The target was a bacterial helix-turn-helix protein, or possibly one domain of it. The site was a largely helical surface with adjoining loops, where aromatic and aliphatic side chains lay among acidic ones. The binder was a nanobody of 122 residues. All structures and binding outcomes described here were computed, and none was measured.

Target sequence: MTSIKELTNFDMAEQLRTDEDIAAYLSIVLEDGDTDELIHALGHIAKARGMTQIAKDSGLGRESLYKALRSGSRPQFDTIVKVLKSLNFDLKAVIHTQK

Starting nanobody sequence: QVQLQESGGGLVQAGGSLRLSCAASGNISRIRRSGWYRQAPGKEREFVASIFKNGYTRYADSVKGRFTISRDNAKNTVYLQMNSLKPEDTAVYYCAVYKWDRGPGGRFDDYWGQGTQVTVSS

Backbone model:
Amino acid sequence: MTSIKELTNFDMAEQLRTDEDIAAYLSIVLEDGDTDELIHALGHIAKARGMTQIAKDSGLGRESLYKALRSGSRPQFDTIVKVLKSLNFDLKAVIHTQK
Amino acid sequence: QVQLQESGGGLVQAGGSLRLSCAASGNISRIRRSGWYRQAPGKEREFVASIFKNGYTRYADSVKGRFTISRDNAKNTVYLQMNSLKPEDTAVYYCAVYKWDRGPGGRFDDYWGQGTQVTVSS
Repeated sequence: MTSIKELTNFDMAEQLRTDEDIAAYLSIVLEDGDTDELIHALGHIAKARGMTQIAKDSGLGRESLYKALRSGSRPQFDTIVKVLKSLNFDLKAVIHTQK
Repeated sequence: QVQLQESGGGLVQAGGSLRLSCAASGNISRIRRSGWYRQAPGKEREFVASIFKNGYTRYADSVKGRFTISRDNAKNTVYLQMNSLKPEDTAVYYCAVYKWDRGPGGRFDDYWGQGTQVTVSS
């Protein structure tokens, strides 16, 4: 029986190769996740795109971006908006229809 | 803490079909993405197909049009329908899930099944 650890080199970048992949993943996290999941998800997405490029596009320093997207961080909402815009995503409000 | 059990592998002639199943048990909440991967002897593991919780699917180019991934949420099971099988589809097929584990700090985790052999004879 193959252990889970034997296959743990799961690469999130292999999952998020296209903008459509990223949109699908982010939509799931935004709909169903908590704040900590959102920050972890943005970290994974930024890694898939390249942290240096996201830092350039968002106007953040690379170390600032890394700290903002680290587990347990509490970045300002302005930072989250900048990261999302650098990934070519918008936020919009929708009426919650699942209770 | 997720256990994955693959089934449905076996020996089949070229042109035939198989349906693989991956049943998940344990702490299955917040599974975000499920997928199938395969590894032939002497080759690196390769992506086959994935399905996200919201229904978005993606396929490797080599299997598009022949393989279909689907899920049954009531059974916590993901399927891979493999049609028009070719000898080059011969491999061990692994299912894997990617989930968010809540708790202090929270983290993403991946879980893998033990694999099921698919052999396609010419």

Numbering runs sequentially along each chain and follows no antibody scheme. Each trial was compared with the baseline, the best design up to that point.

## Trial 1: R32F, S50G and Y56F

In simulations of the complex, the variant carrying R32F in CDR1 and S50G and Y56F in CDR2 bound far less favorably than the baseline. Binder R32 had formed salt bridges with target D32 and E37, binder Y56 had hydrogen-bonded to target D21, and binder S50 had no consistent partner. Phenylalanine can supply neither polar interaction, but the variant could not be placed reliably and no single swap could be blamed. The baseline stayed.

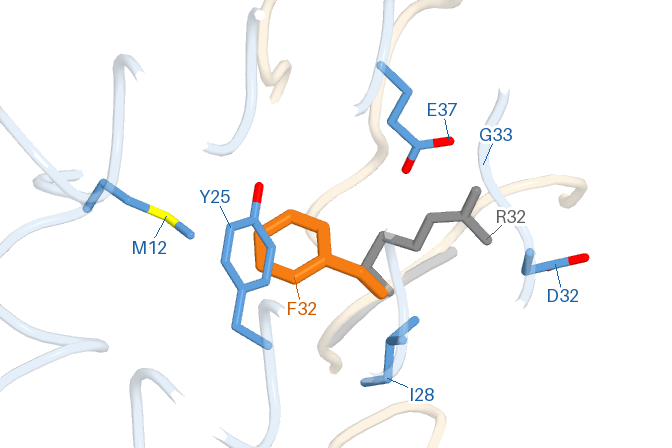
R32F overlaid on the earlier pose, with the old side chain gray, the new one orange, and target Y25, I28, D32 and E37 blue. These views use one predicted model apiece and draw its polar contacts as dashes; some don't hold up in repeat predictions, and the text doesn't count them.

## Trial 2: F52L, N54L and G106T

The swaps were F52L and N54L in CDR2 and G106T in CDR3, and the predicted effect was strongly destabilizing. Binder F52 had rested against target Y25 and I28, binder N54 against target I28, and the backbone of binder G106 had bonded to target H40. Losing an aromatic ring or a flexible glycine may have spoiled the fit, though no dependable pose was available to show it. All three swaps were dropped.

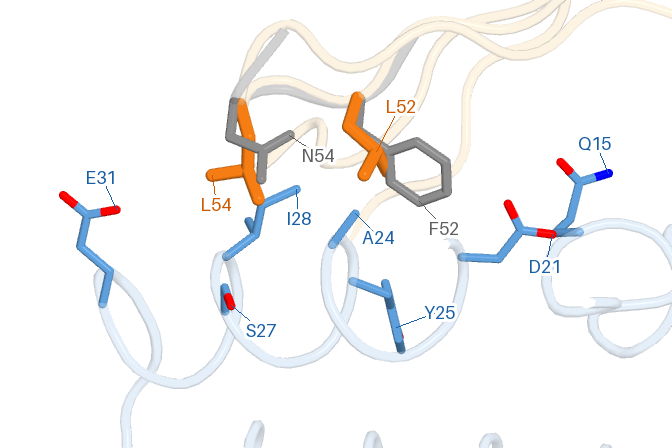
F52L and N54L overlaid on the earlier pose, with target A24, Y25 and I28.

## Trial 3: F52Y

Following F52Y, the complex was predicted to be about equally stable. The ring still met target Y25 and I28, and it added contact with target A24 and a hydrogen bond to target D21. Binder Y56, however, lost its own bond to that aspartate. One tyrosine seemed to have taken over the other's role without net gain, and the baseline kept F52.

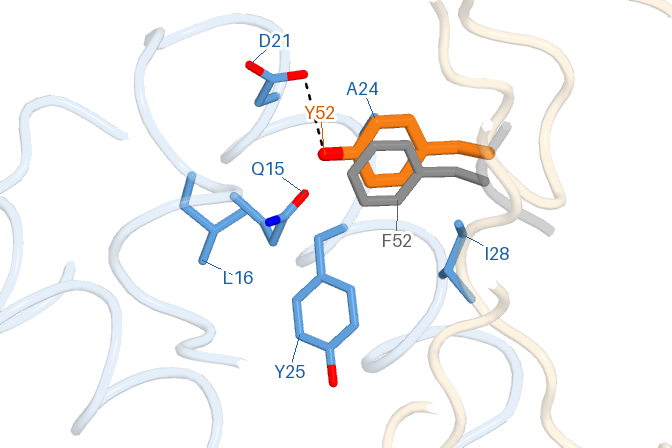
F52Y with target D21, A24, Y25 and I28.

## Trial 4: Y98H

According to the model, Y98H in CDR3 likely had little effect on binding. Tyrosine had lain against target F10, M12 and Y25, and the smaller histidine kept all but the methionine. This suggested that the full tyrosine ring was not required on this hydrophobic patch. The swap was not adopted.

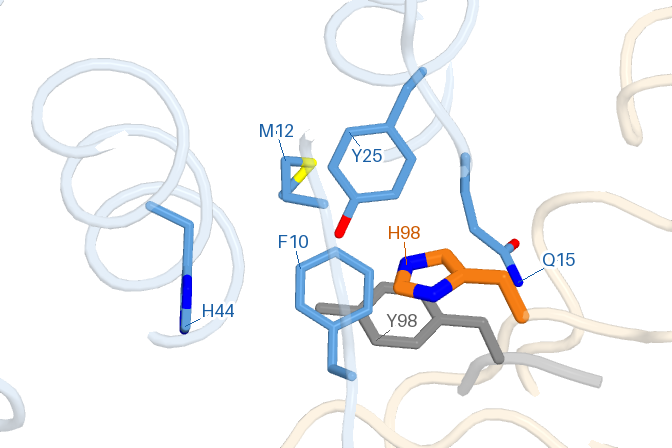
Y98H with target F10, M12 and Y25.

## Trial 5: R32H

With R32H in place, the binder was predicted to underperform the baseline. Arginine had stretched across target Y25 and I28 and paired with target D32 and E37. Histidine still touched target I28 and hydrogen-bonded to target E37, but both salt bridges and the tyrosine contact disappeared. Being shorter and mostly uncharged, it probably served this acidic pair poorly. Arginine was retained.

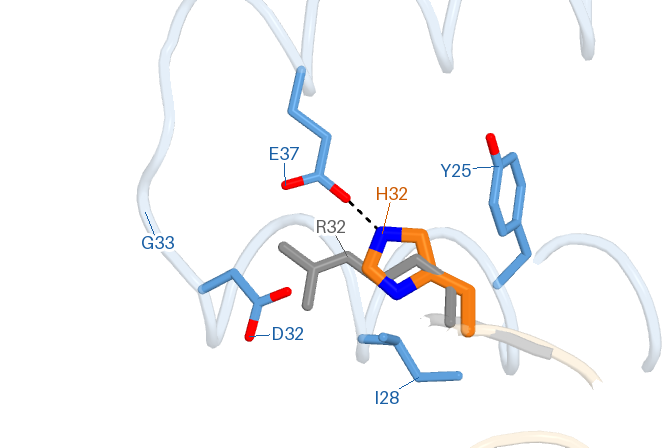
R32H with target Y25, I28, D32 and E37.

## Trial 6: Y111H

In simulations, the Y111H variant bound about as favorably as the baseline. Neither side chain at this CDR3 position made lasting contact with the target, which was consistent with the result. Binder R33 gained a hydrogen bond to the backbone of target Q15 without evident benefit, and the baseline was unchanged.

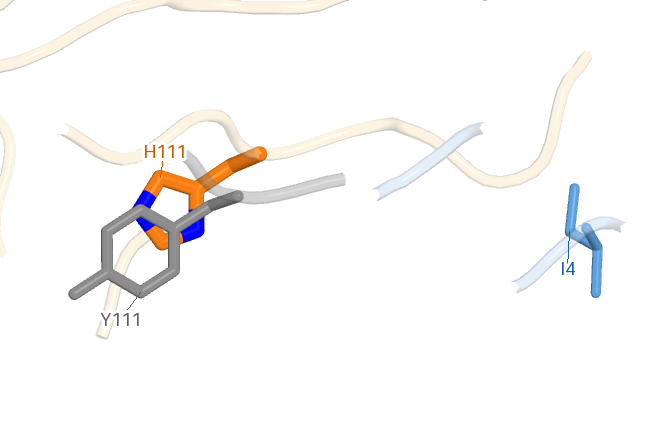
Y111H with target I4.

## Trial 7: N54F, G106Q and R107H

The combination of N54F, G106Q and R107H was computed to destabilize binding. Binder F54 kept contact with target I28, and binder position 107 in CDR3 still had no steady partner. Binder Q106 lost the backbone bond to target H40 and only grazed target S71. The nanobody shifted, bonding its R102 to the backbone of target D32 and G33 while its F52 left target I28. The displacement may explain the loss, but it could not be traced to one swap, and none was kept.

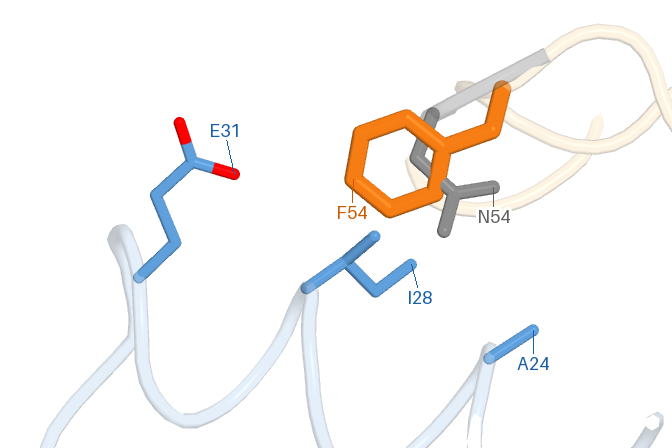
N54F with target A24, I28 and E31.

## Trial 8: R33Y

The model indicated that R33Y in CDR1 likely enhanced binding. Arginine had both touched and hydrogen-bonded to target Q15, whereas tyrosine kept only the packing. Elsewhere, binder R58 gained a hydrogen bond to target Q15, and binder N54 gained one to the backbone of target A24. The benefit may therefore have been indirect, with an uncharged residue here letting CDR2 settle more closely. This variant became the baseline.

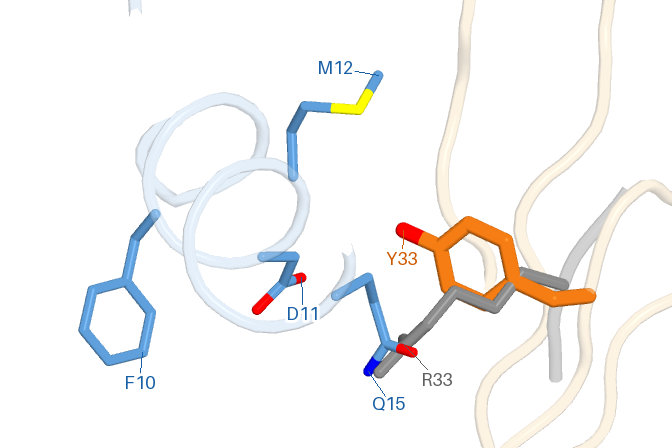
R33Y with target F10, M12 and Q15.

## Trial 9: K53Y

With K53Y in CDR2, the binder fell short of the baseline in the predictions. Both side chains lay against target I28, but only lysine formed a salt bridge with target D32. Binder N54 also lost its bond to target A24, while binder Y33 and F52 gained contact with target M12. Exchanging a complementary charge for a bulky ring was a plausible cause, and the swap was discarded.

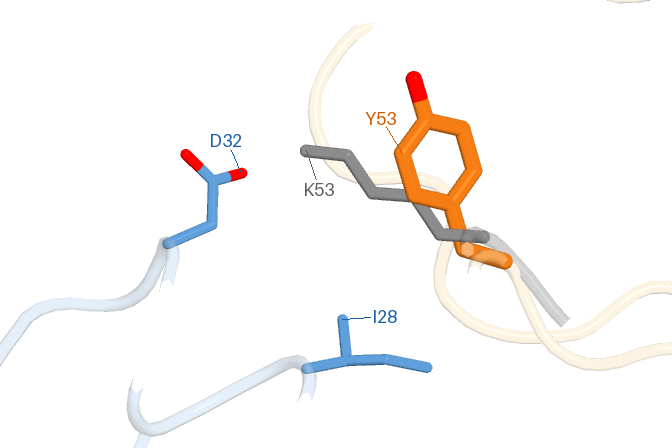
K53Y with target I28 and D32.

## Trial 10: N54G

The simulated N54G variant bound about as well as the baseline. Glycine gave up the hydrogen bond to the backbone of target A24 and most of the contact with target I28. Meanwhile, binder Y33 bonded to target Q15, and binder Y33 and F52 reached target M12. Either these gains compensated or the asparagine had contributed little. The baseline kept N54.

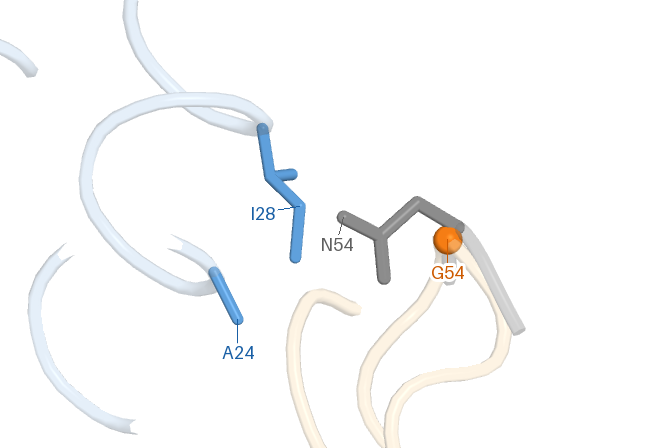
N54G with target A24 and I28.

## Trial 11: Y56I, R58N and R107Y

Taken together, Y56I, R58N and R107Y gave simulated binding about as favorable as the baseline's. Binder I56 still covered target E20 and A24 but no longer bonded to target D21. Binder R58, in CDR2, had held that aspartate in a salt bridge, which asparagine replaced with a hydrogen bond. Binder Y107 found no steady partner. Removing the arginine's charge from beside target R17, which binder F47 now touched, may have offset the losses. The set was not carried forward.

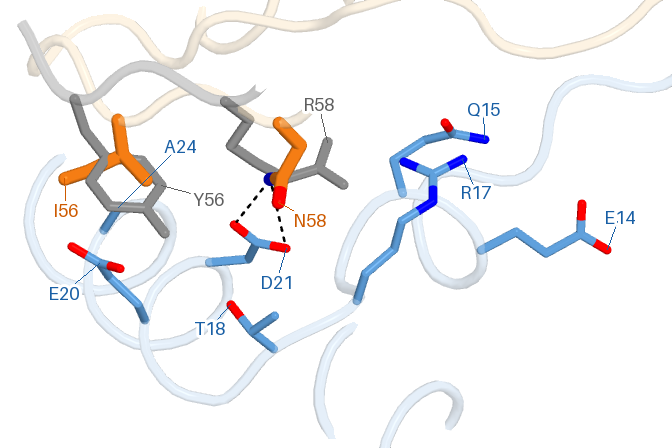
Y56I and R58N with target Q15, R17, E20, D21 and A24.

## Trial 12: K53S, Y98L and F108Y

The swaps were K53S, Y98L and F108Y, and the computed verdict was that they stabilized binding. In CDR3, binder F108 had touched target M12 and H44. Tyrosine kept both, added target Y25, E37 and H40, and hydrogen-bonded to the first two of these. Binder L98 reached target F10 as well as M12, and binder Y37 and D110 also closed onto that phenylalanine.

Binder S53 gave up the salt bridge with target D32, so that bridge was dispensable in this setting. The added hydroxyl and fuller hydrophobic packing plausibly outweighed its loss, although no swap was tested alone. All three entered the baseline.

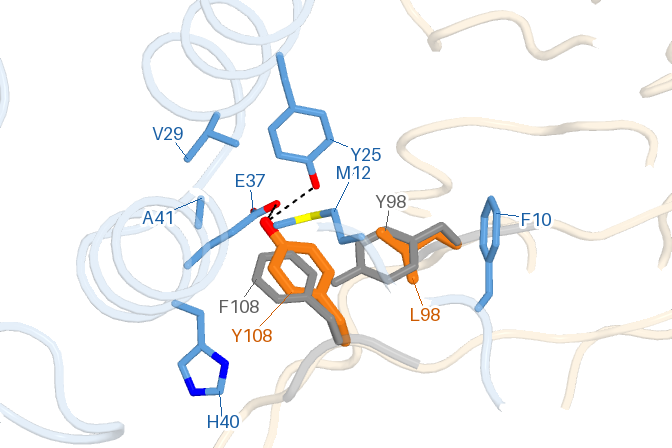
F108Y and Y98L with target F10, M12, Y25, E37 and H40.

## Trial 13: S50Q, F52V and Y108L

Following S50Q, F52V and Y108L, the modelled complex was less stable. Binder V52 lost target L16, A24 and I28, and binder L108 lost the hydrogen bonds to target Y25 and E37. The nanobody moved, with its Q50 meeting target F10 and its framework Y37 leaving target F10 and Q15. Removing two aromatic rings may have loosened the fit, but the larger residue at binder position 50 could also have contributed. The baseline stood.

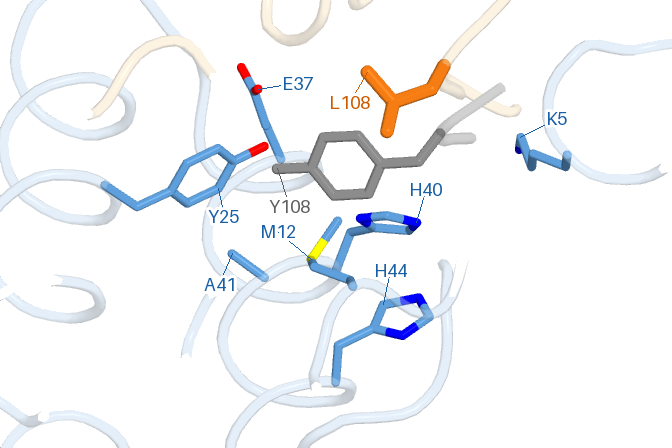
Y108L with target K5, M12, Y25, E37 and H40.

## Trial 14: R32Y

By the model's account, R32Y likely diminished binding severely. Tyrosine preserved packing with target Y25 and I28, added target M12 and hydrogen-bonded to target E37, but both salt bridges were gone. In the altered pose, binder R30 paired with target E37, while binder Y33 left target Q15 and Y25. As with histidine, packing and a hydrogen bond apparently could not replace the positive charge. The swap was rejected.

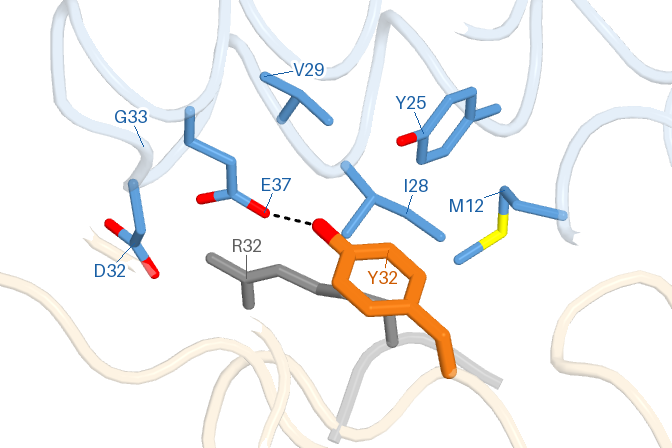
R32Y with target M12, Y25, I28, D32 and E37.

## Trial 15: Y33I

With Y33I in place, the binder was predicted to outperform the baseline. Isoleucine met the same target residues as tyrosine, namely F10, Q15 and Y25, and binder F47 lost its contact with target Q15. These contacts did not explain the gain, although a compact nonpolar side chain may have fitted the space more easily. The swap joined the baseline.

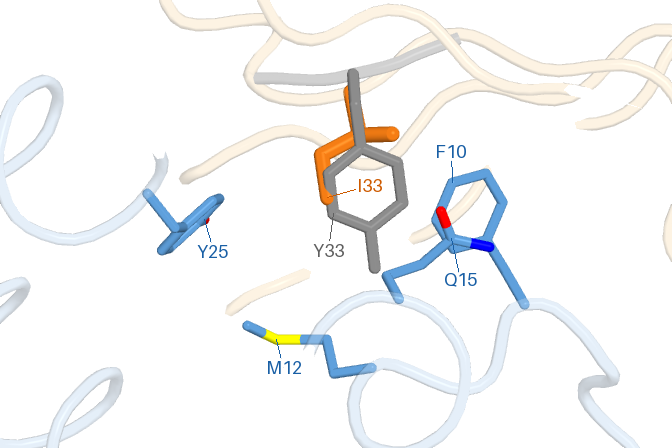
Y33I with target F10, M12, Q15 and Y25.

## Trial 16: Y56S, L98T and R107Y

In simulations, the variant with Y56S, L98T and R107Y bound far less favorably than the baseline. Binder Y56 had covered target E20, D21 and A24 and hydrogen-bonded to the aspartate, whereas serine scarcely reached this helix. Binder N54 and R58 also lost bonds to target A24 and Q15, respectively. Binder T98 still touched target F10 and M12, and binder position 107 remained marginal. The contacts pointed to a weakened CDR2 grip, but a more polar threonine on the hydrophobic patch may have been costly too. None was kept.

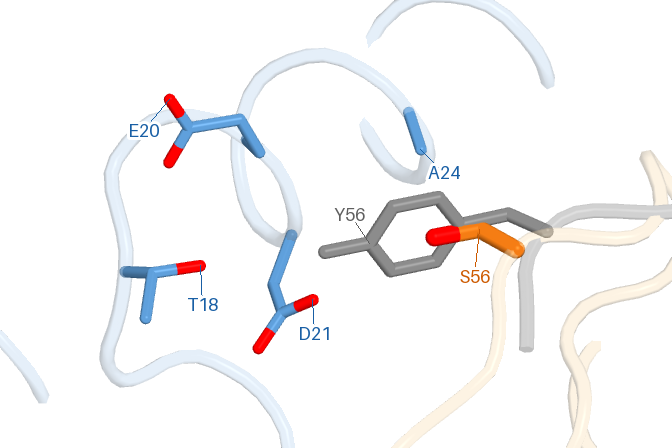
Y56S with target E20, D21 and A24.

## Trial 17: R58S

The single swap R58S was predicted to be destabilizing. Arginine had formed a salt bridge with target D21 and hydrogen bonds to target Q15 and the backbone of target E14. Serine only brushed target R17 and D21. Any relief of repulsion from target R17 seemed insufficient without a bond to the aspartate, which asparagine had preserved in trial 11. The baseline kept R58.

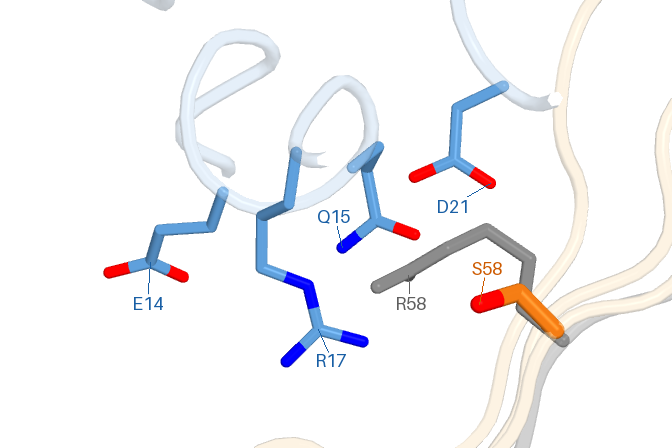
R58S with target E14, Q15, R17 and D21.

## Trial 18: R32I, F52L and R58I

Following R32I, F52L and R58I, the complex was computed to be much less stable. Most packing at these positions survived, although binder L52 lost target L16. The isoleucines, however, removed the arginines' salt bridges to target D21, D32 and E37 and the hydrogen bonds to target E14 and Q15. A new bridge from binder R30 to target E37 did not rescue the variant. Nonpolar contact seemed a poor substitute for charge pairing, and the set was discarded.

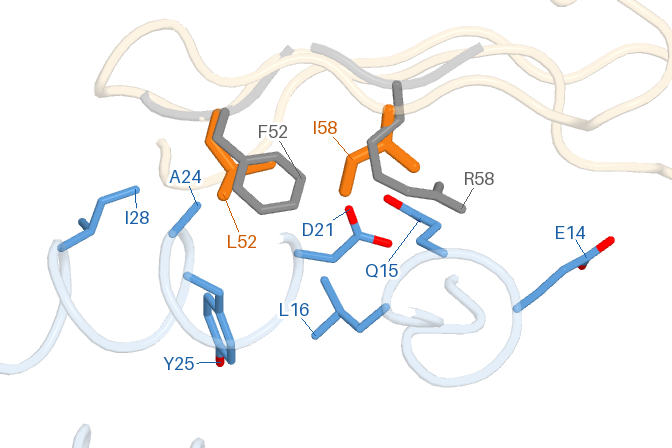
R58I and F52L with target Q15, L16, D21, Y25 and I28.

## The design and its interface

The best design came from trial 15 and differed from the start by R33I, K53S, Y98L and F108Y. It was predicted to bind far better than the starting nanobody, and its interface was modelled with confidence.

Final nanobody sequence: QVQLQESGGGLVQAGGSLRLSCAASGNISRIRISGWYRQAPGKEREFVASIFSNGYTRYADSVKGRFTISRDNAKNTVYLQMNSLKPEDTAVYYCAVLKWDRGPGGRYDDYWGQGTQVTVSS

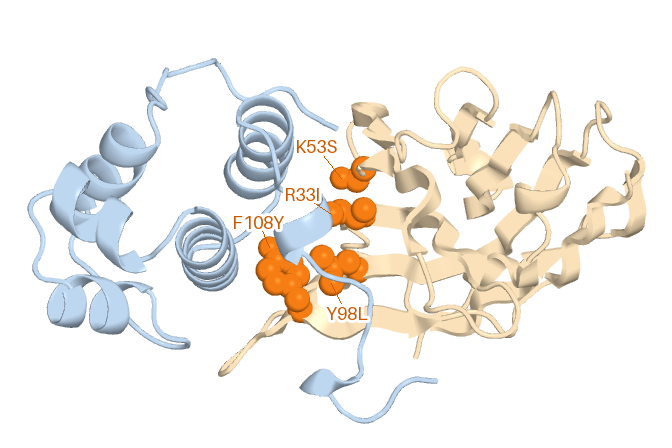
The whole final complex, with the target pale blue, the binder pale orange and the side chains that differ from the start as orange spheres.

The predictions favored a binder that covered the target's F10, M12, Y25 and I28 while pairing with the surrounding acids. The clearest preference was for arginine at binder position 32, facing target D32 and E37, since every variant that replaced it fared worse. Binder position 58 seemed to need a polar side chain able to bond to target D21, and position 33 did best with isoleucine, ahead of tyrosine and then arginine.

Evidence mostly from combined swaps favored an aromatic ring at binder position 52, a sizeable side chain at 56, leucine at 98 and a hydrogen-bonding tyrosine at 108. Binder W100 lay against target D36, E37 and H40 but was never varied, while binder positions 54 and 111 each tolerated a single swap. The predictions argued against neutralizing binder R32, shortening R58 to serine or placing tyrosine at 53. Less certainly, they disfavored aliphatic residues at binder positions 52 and 108, serine at 56 and the loss of glycine at 106.